# Nanobody variants against a Planctomycetia DUF4274 protein

The target is a DUF4274 domain-containing protein from Planctomycetia, possibly a single domain of it.

Target sequence: MQTPVQKHEWVAQYNWDDGLDPIWPIVDDEETEFATALMIYWRLDGPWFEAGATAEVKRLHDTVSERLTSGFYSSRNLQYHPIEDNQLSKTQVYKLRKSGLPSELVQPRYFDPDQQKQ

Starting nanobody, numbered sequentially like the target: EVQLVESGGGLVQAGGSLRLFCAASGFAARLHSMAWLRQAPGKRREWVALIDSNGKTTYADSVKDRFTISRDNAKNTVSLQMNSLKPEDTAIYFCARVLVRRVTLWGQGTQVTVSS

Predicted complex (target, then binder):
Amino acid sequence: MQTPVQKHEWVAQYNWDDGLDPIWPIVDDEETEFATALMIYWRLDGPWFEAGATAEVKRLHDTVSERLTSGFYSSRNLQYHPIEDNQLSKTQVYKLRKSGLPSELVQPRYFDPDQQKQ
Amino acid sequence: EVQLVESGGGLVQAGGSLRLFCAASGFAARLHSMAWLRQAPGKRREWVALIDSNGKTTYADSVKDRFTISRDNAKNTVSLQMNSLKPEDTAIYFCARVLVRRVTLWGQGTQVTVSS
Repeated sequence: MQTPVQKHEWVAQYNWDDGLDPIWPIVDDEETEFATALMIYWRLDGPWFEAGATAEVKRLHDTVSERLTSGFYSSRNLQYHPIEDNQLSKTQVYKLRKSGLPSELVQPRYFDPDQQKQ
Repeated sequence: EVQLVESGGGLVQAGGSLRLFCAASGFAARLHSMAWLRQAPGKRREWVALIDSNGKTTYADSVKDRFTISRDNAKNTVSLQMNSLKPEDTAIYFCARVLVRRVTLWGQGTQVTVSS
């Protein structure tokens, strides 16, 4: 994986039945885009993560969640939109906001110069 | 809430066909491995069929060539076409979402009864 776009697309197409080992280098790299790490979080079931998952899956989920909220991933050149990608309903988004989930995990702010064209 | 809801179960004569449906809500089924499992009375729950996020399918030997799993991403549904049904196919059938070879979400199940 060489470019941020290539890394992001690779994660987007990743078959999670192939295990977690190839994902860890991405999660451990502070230069990984926030969007790519956020996508990993949501592919691991995001806010609905089950406590009964294996220790291996829990470790990755909790690690990426902590790093997303602590500022470990500072690069924001790519965008990932969990509501659209995961087909979340308005009711689900409302419940997540009410539950106290950090808004960056559901509706992250991306500093996109093109937003100024509106 | 995320959930899976099965439908299409019922009573059918041996040799007949039945199609099961699984409606996913609260998540995009296209992004996950989805599976059907079944449990006959007094037996362990067993894998029947799986479709991964790339569309690759796998089947238990006992149902191979008779059952077909498919996914409709536009409707967010997974289905199981069951042909040439046998009495030993009688079971509660469960739709499941799979992550890293483990079930992360179960449906409540639908009864399939195959009479001889």

All structures and outcomes here are computed, and none has been tested experimentally.

## The nanobody's CDR loops

The first variant changes the nanobody from G to A at position 26, A to S at 28, S to R at 33 and D to Y at 52. It is predicted to bind more weakly than the starting design, our baseline. The original residues hydrogen-bond to target Q92, N86, D17 and N15, respectively. The variant cannot be placed reliably on the target, so we cannot tell which bonds survive.

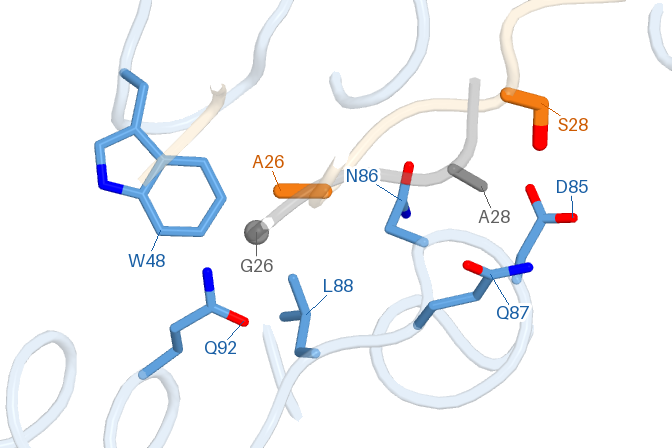
G to A at 26 and A to S at 28 near target N86, Q87 and Q92, with old side chains gray, new ones orange and target residues blue. The close-ups each come from a single predicted structure, whose polar contacts are dashed; a bond that most other predictions lack is treated as absent in the text.

Next come R to E at position 30, L to Y at 99, R to H at 101 and T to S at 104. Predicted binding is reduced, and the docking is again uncertain. In the baseline, R30 forms a salt bridge with target D85, while L99 rests against target W16 and L44. Charge reversal beside D85 is one plausible cost.

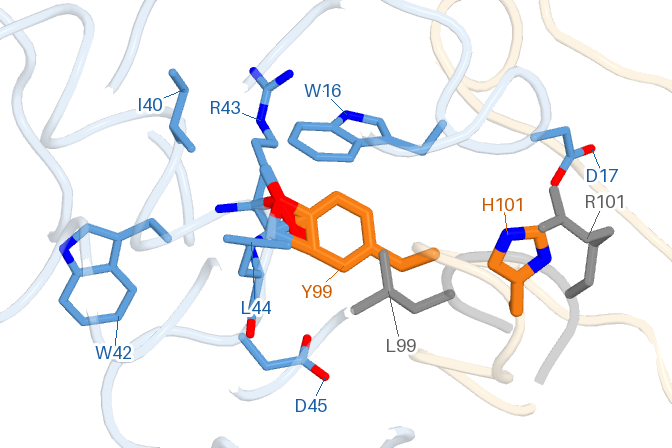
L to Y at 99 and R to H at 101, near target W16, D17 and L44.

Combining H to K at position 32, D to V at 52, S to R at 53 and L to P at 99 is computed to be unfavorable. No dependable binding mode emerges. Valine cannot reproduce the side-chain hydrogen bond from D52 to target N15, and proline may distort CDR3 where L99 meets the target.

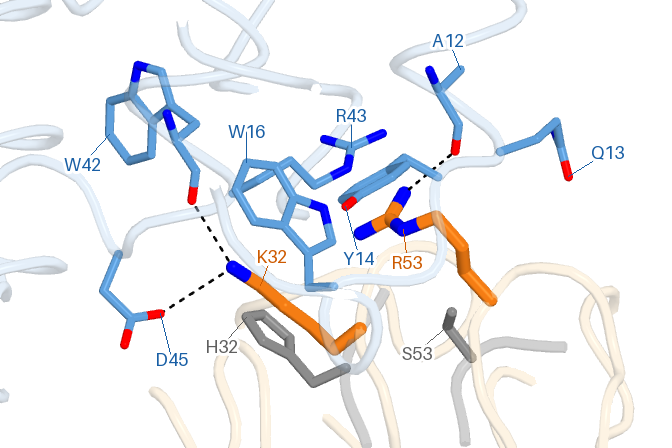
S to R at 53 and H to K at 32, near target Y14 and R43.

With only L to I at position 31, predicted binding is essentially unchanged, and the baseline stays. Leucine lies against target R43 and D85. Isoleucine keeps the R43 contact, while binder N54 picks up target Q13. The exact branching at 31 seems to matter little.

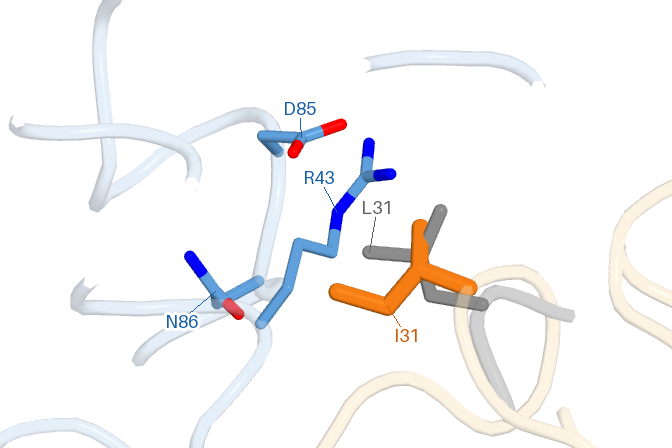
L to I at 31, beside target R43, D85 and N86.

A variant with G to H at position 26, L to I at 50, R to Y at 102 and T to F at 104 comes out behind in the prediction. Originally, the G26 backbone bonds to target Q92 and R102 leans on target T54, while L50 and T104 only graze the surface. With the new placement unresolved, the contacts offer no explanation.

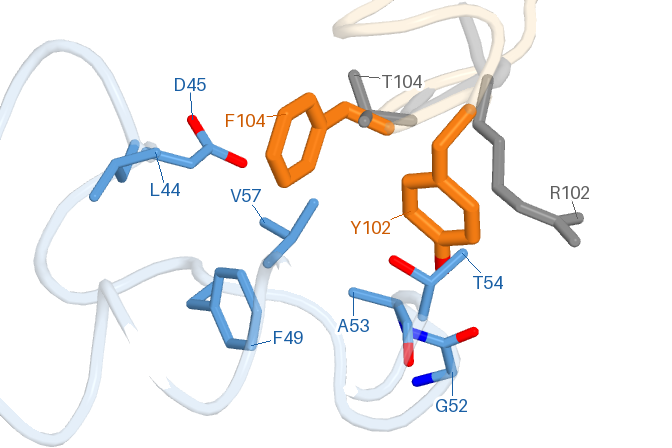
R to Y at 102 and T to F at 104, near target F49, T54 and V57.

Changing L to F at position 31, R to A at 97, V to M at 100 and R to I at 101 is also computed to be unfavorable. The complex is too uncertain to inspect. Alanine cannot form the salt bridge that R97 makes with target D45, and methionine may fit differently where V100 meets target L20 and V57.

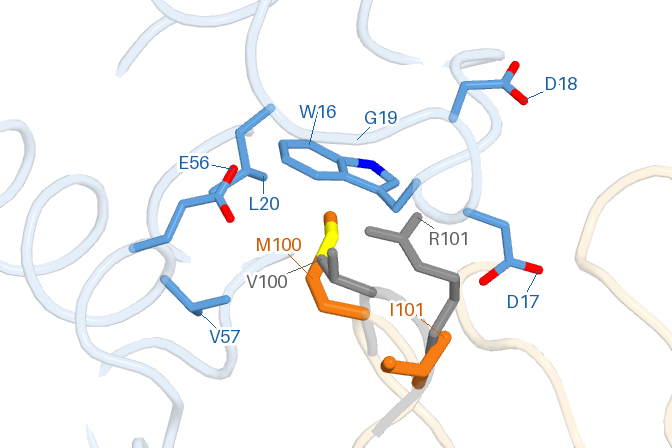
V to M at 100 and R to I at 101, near target D17, L20 and V57.

On its own, A to S at position 28 is predicted to bind more weakly. A28 nestles against target N86 and Q87 and shares a backbone hydrogen bond with N86. Serine could in principle keep that bond, yet the variant has no well-defined placement. Perhaps the added hydroxyl fits poorly here, and it may have contributed to the first variant's result.

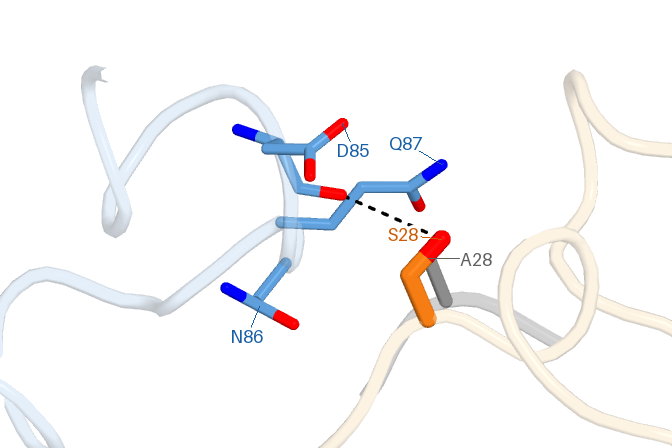
A to S at 28, beside target D85, N86 and Q87.

## CDR2 and the target's Y14 to D17 stretch

Predicted binding is reduced with S to N at position 33, L to F at 50, D to W at 52 and R to I at 102. Baseline S33 and D52 hydrogen-bond to target D17 and N15. Larger residues could crowd this polar patch, although no trustworthy complex is available to check.

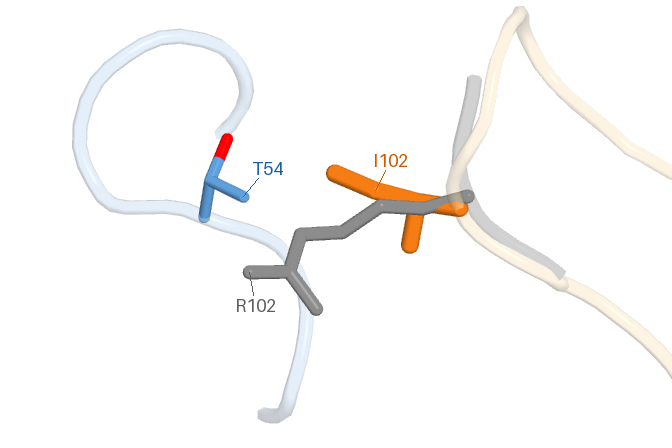
R to I at 102 near target T54, with the variant laid onto the earlier design's pose.

The single substitution S to N at position 53 is predicted to bind more tightly. Serine only brushes target Y14, whereas asparagine hydrogen-bonds to its backbone. The longer amide side chain apparently reaches a partner that serine cannot. N53 joins the baseline.

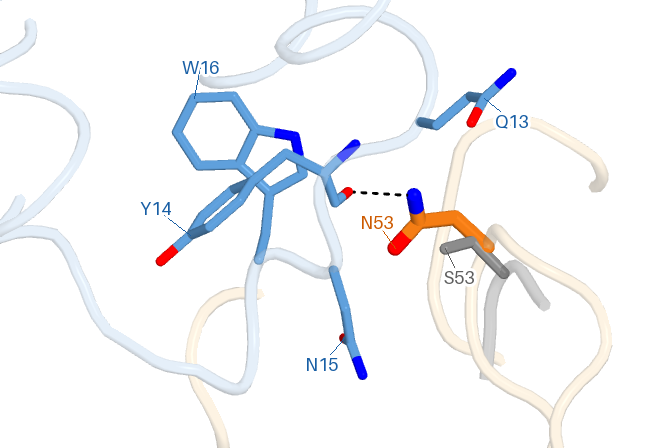
S to N at 53, beside target Y14, N15 and W16.

## CDR1, the target's R43 region and neighboring contacts

Together, L to H at position 31, D to E at 52, R to E at 102 and T to L at 104 come out ahead in the prediction. Leucine at 31 offers only packing, but histidine also hydrogen-bonds to target R43 and D85, which plausibly suits these charged neighbors. E52 keeps the bond to target N15, E102 loosens the contact with target T54, and position 104 still has no persistent partner. Binder S25 takes over from G26 in bonding to target Q92. No one substitution can be credited, and all four are carried forward.

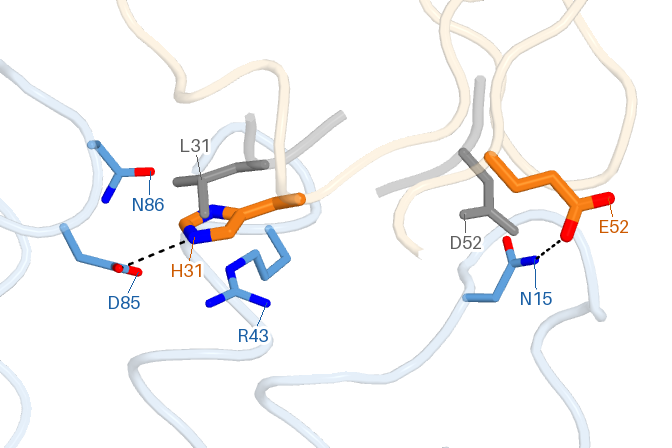
L to H at 31 and D to E at 52, near target N15, R43 and D85.

The next variant has F to L at position 27, A to L at 29, H to R at 32 and V to A at 100. Predicted binding is improved. H32 simply lies against target R43, whereas R32 forms a salt bridge with target D45 and hydrogen-bonds to N86 and the W42 backbone. A long, positive donor looks well matched to these acceptors, though it is not tested alone.

L27 now meets target D45, and L29 makes no lasting contact. A100 stays against target L20, its backbone bond shifting from W16 to D17. Binder H31 loses its hydrogen bond to R43, and G26 regains Q92. This becomes the baseline.

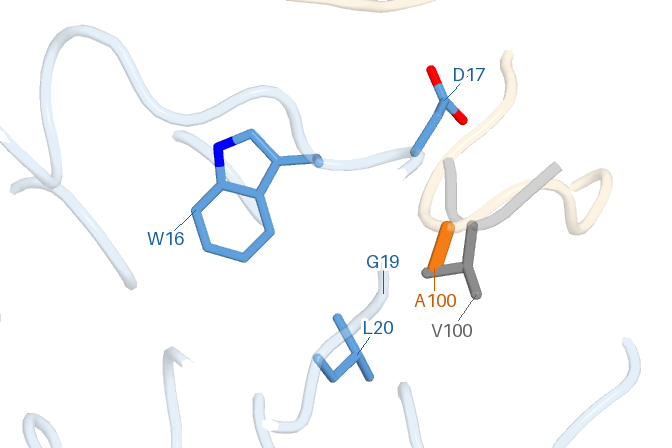
V to A at 100, beside target W16, D17 and L20.

With N to Q at position 53, L to F at 99, R to Y at 101 and E to K at 102, the nanobody is predicted to bind much more weakly. Q53 keeps the bonds to the target's Y14 and W16 backbone, and K102 still meets T54. F99 even adds target W16 and L20 to leucine's contacts with L44 and V57. However, Y101 lacks the backbone bond to target D17, and binder R32 and G26 lose their bonds to N86 and Q92. The extra bulk may displace the polar contacts.

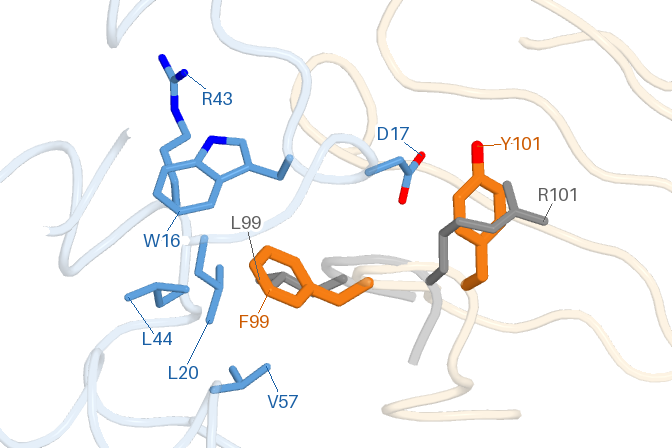
L to F at 99 and R to Y at 101, near target W16, D17, L20 and L44.

Taken alone, H to Y at position 31 is computed to be unfavorable. Tyrosine preserves the packing on target R43 and the hydrogen bond to D85, and packs against D85 too. Elsewhere, binder E102 gains a bond to target T54, but R32 loses its bond to target N86. The larger ring may disturb its neighbor.

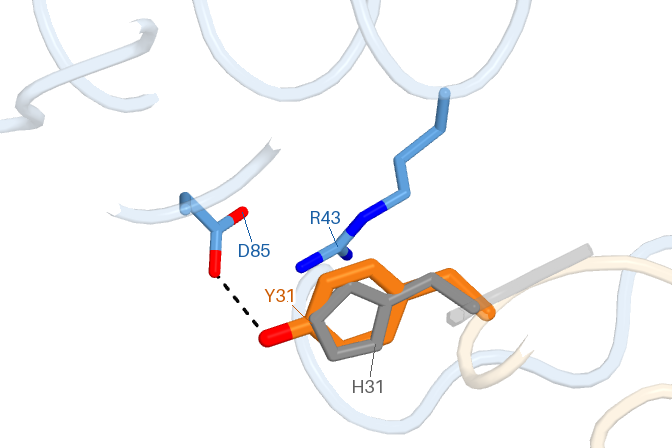
H to Y at 31, beside target R43 and D85.

Predicted binding is sharply reduced by H to L at position 31, E to D at 52, N to Q at 53 and A to V at 100. L31 gives up the bond to target D85 and scarcely reaches R43. D52 still bonds to target N15 but no longer packs on N15 or D17. Q53 retains its backbone partners, while V100 meets target G19 and L20 without the bond to D17. These scattered losses probably add up.

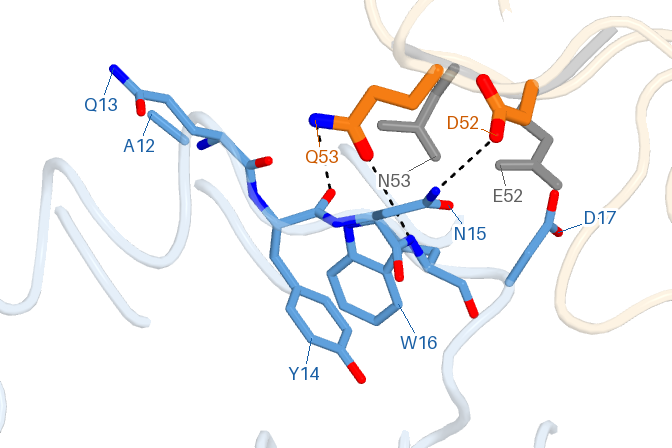
N to Q at 53 and E to D at 52, near target Y14, N15, W16 and D17.

## The target's D17 and the CDR3 surface

A variant carrying R to K at position 30, S to Y at 33, N to D at 54 and E to L at 102 comes out far behind in the prediction. Its orientation on the target is unclear. Baseline R30 is by now peripheral, but S33 bonds to target D17, N54 rests on N15 and E102 on T54. Tyrosine may be too large for serine's site, and D54 adds negative charge to an already acidic neighborhood.

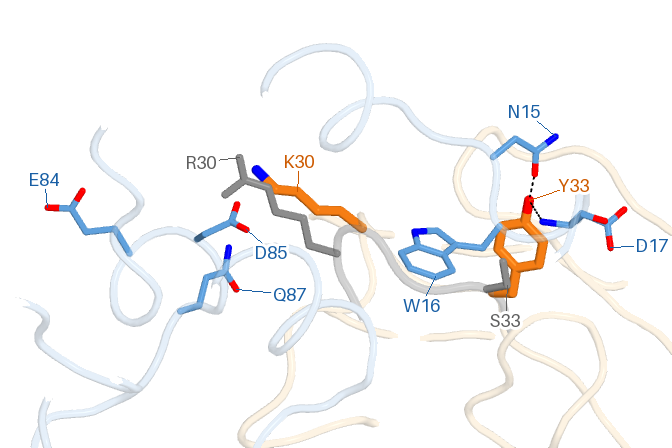
S to Y at 33 and R to K at 30, near target D17, E84 and D85.

The set L to R at position 27, A to F at 28, S to T at 33 and L to R at 99 is computed to be strongly unfavorable. Again there is no reliable complex. Putting a charge where L99 meets the nonpolar target residues L44 and V57 is a likely cost. The changes at 27, by target D45, and at 28 and 33 could also contribute.

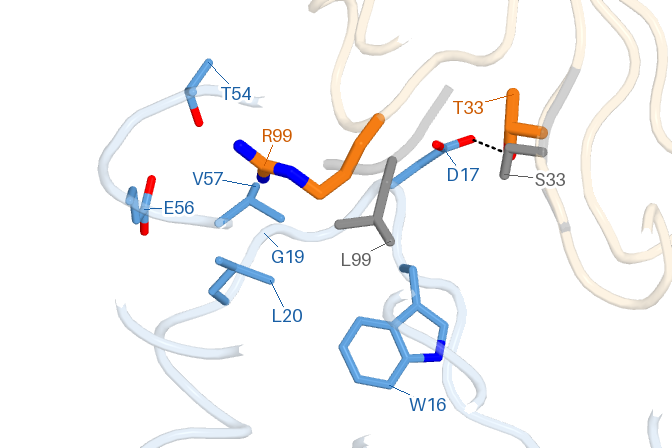
L to R at 99 and S to T at 33, near target D17, L20 and V57.

After R to S at position 32, E to I at 52, R to K at 97 and L to F at 99, predicted binding is greatly reduced. S32 loses all of arginine's links to target W42, D45 and N86. I52 touches target N15 without a hydrogen bond, and K97 keeps the D45 salt bridge but drops the bond to the R43 backbone. F99 adds contact with target W16, which apparently cannot offset the polar losses.

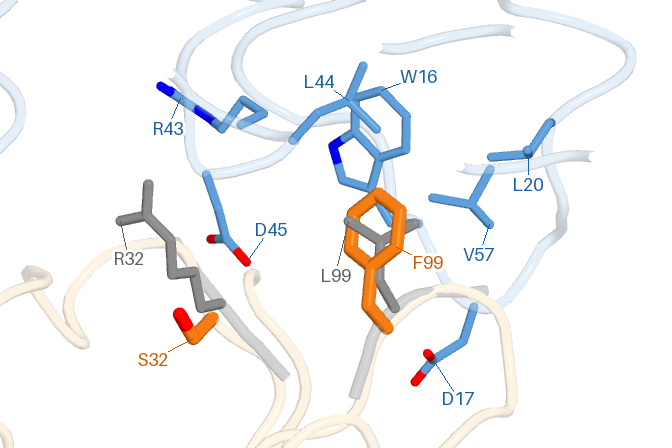
L to F at 99 and R to S at 32, near target W16, L44, D45 and V57.

Reverting N to S at position 53 comes out behind in the prediction. The hydrogen bonds to the target's Y14 and W16 backbone disappear, leaving only glancing contact, and binder N54 slips off target N15. New bonds from binder H31 and E102 do not compensate. This agrees with the earlier substitution in the opposite direction.

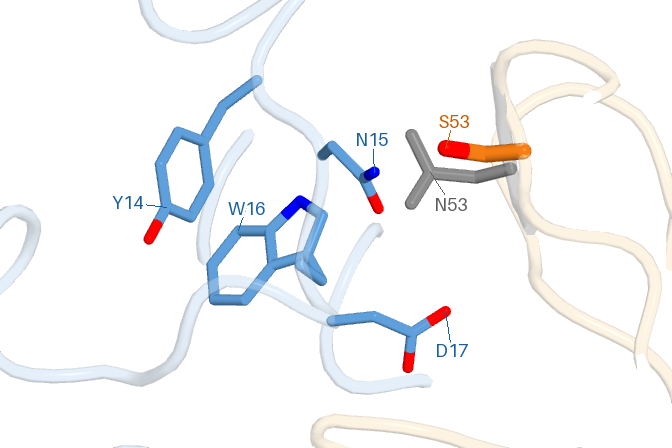
N to S at 53, beside target Y14, N15 and W16.

With G to D at position 26, L to I at 27, R to T at 101 and L to F at 104, predicted binding is about the same. D26 keeps the backbone bond to target Q92 and adds one to W48, plus a salt bridge with K95. I27 moves from target D45 to W48, and T101 preserves the D17 contacts. Unlike the marginal L104, F104 settles against target F49, A53 and V57. Meanwhile, binder R97 loses its bond to the R43 backbone, and E52 and N54 lose some packing. Gains and losses may cancel, and the baseline stays.

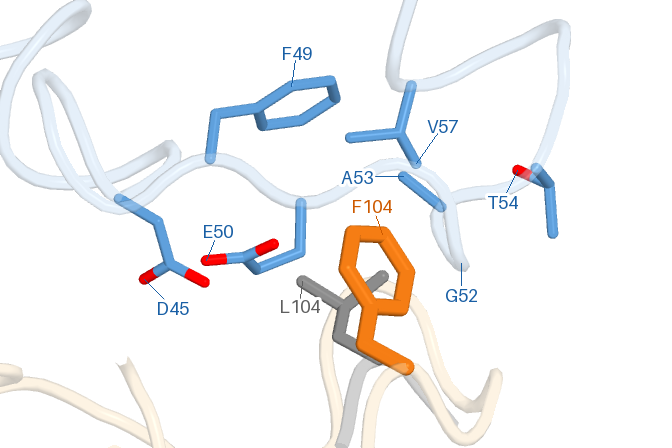
L to F at 104, near target F49, A53 and V57.

## What the target asks of a binder

The best design carries L27, L29, H31, R32, E52, N53, A100, E102 and L104. It is predicted to bind much more tightly than the starting nanobody, with a confidently modelled interface.

Its sequence: EVQLVESGGGLVQAGGSLRLFCAASGLALRHRSMAWLRQAPGKRREWVALIENNGKTTYADSVKDRFTISRDNAKNTVSLQMNSLKPEDTAIYFCARVLAREVLLWGQGTQVTVSS

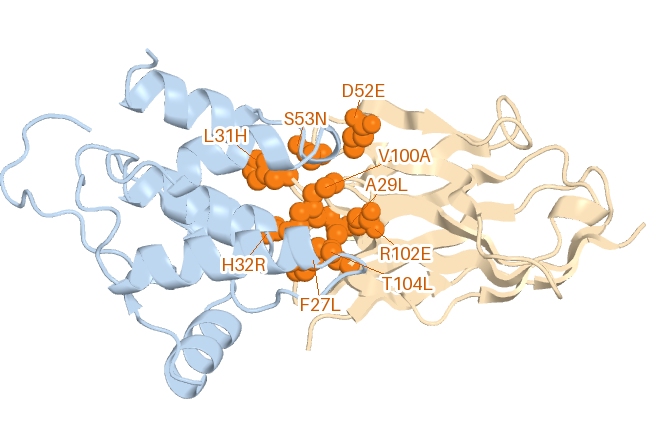
The whole final complex, with the target pale blue, the binder pale orange and side chains that differ from the start as orange spheres.

The predictions favor a largely polar interface. The firmest evidence is for asparagine over serine at binder position 53, reaching the target's Y14 and W16 backbone, and histidine over tyrosine at 31, beside target R43 and D85. Alanine is preferred to serine at 28, at least in the starting design.

The remaining preferences are inferred from grouped substitutions. They favor arginines at binder positions 32 and 97, pairing with target D45 and bonding to nearby backbone. They also favor a small hydroxyl at 33 for target D17 and a hydrogen-bonding residue such as glutamate at 52 for N15, despite its proximity to the like-charged D17. In CDR3, leucine at 99 covers target L44 and V57, while a small residue at 100 meets L20 and the backbone at 100 and 101 holds D17.

The predictions argue against bulk at 33, nonpolar residues at 52, and aromatic, charged or proline residues at 99. Added contact surface is no guarantee of better predicted binding, particularly when existing hydrogen bonds are lost along the way.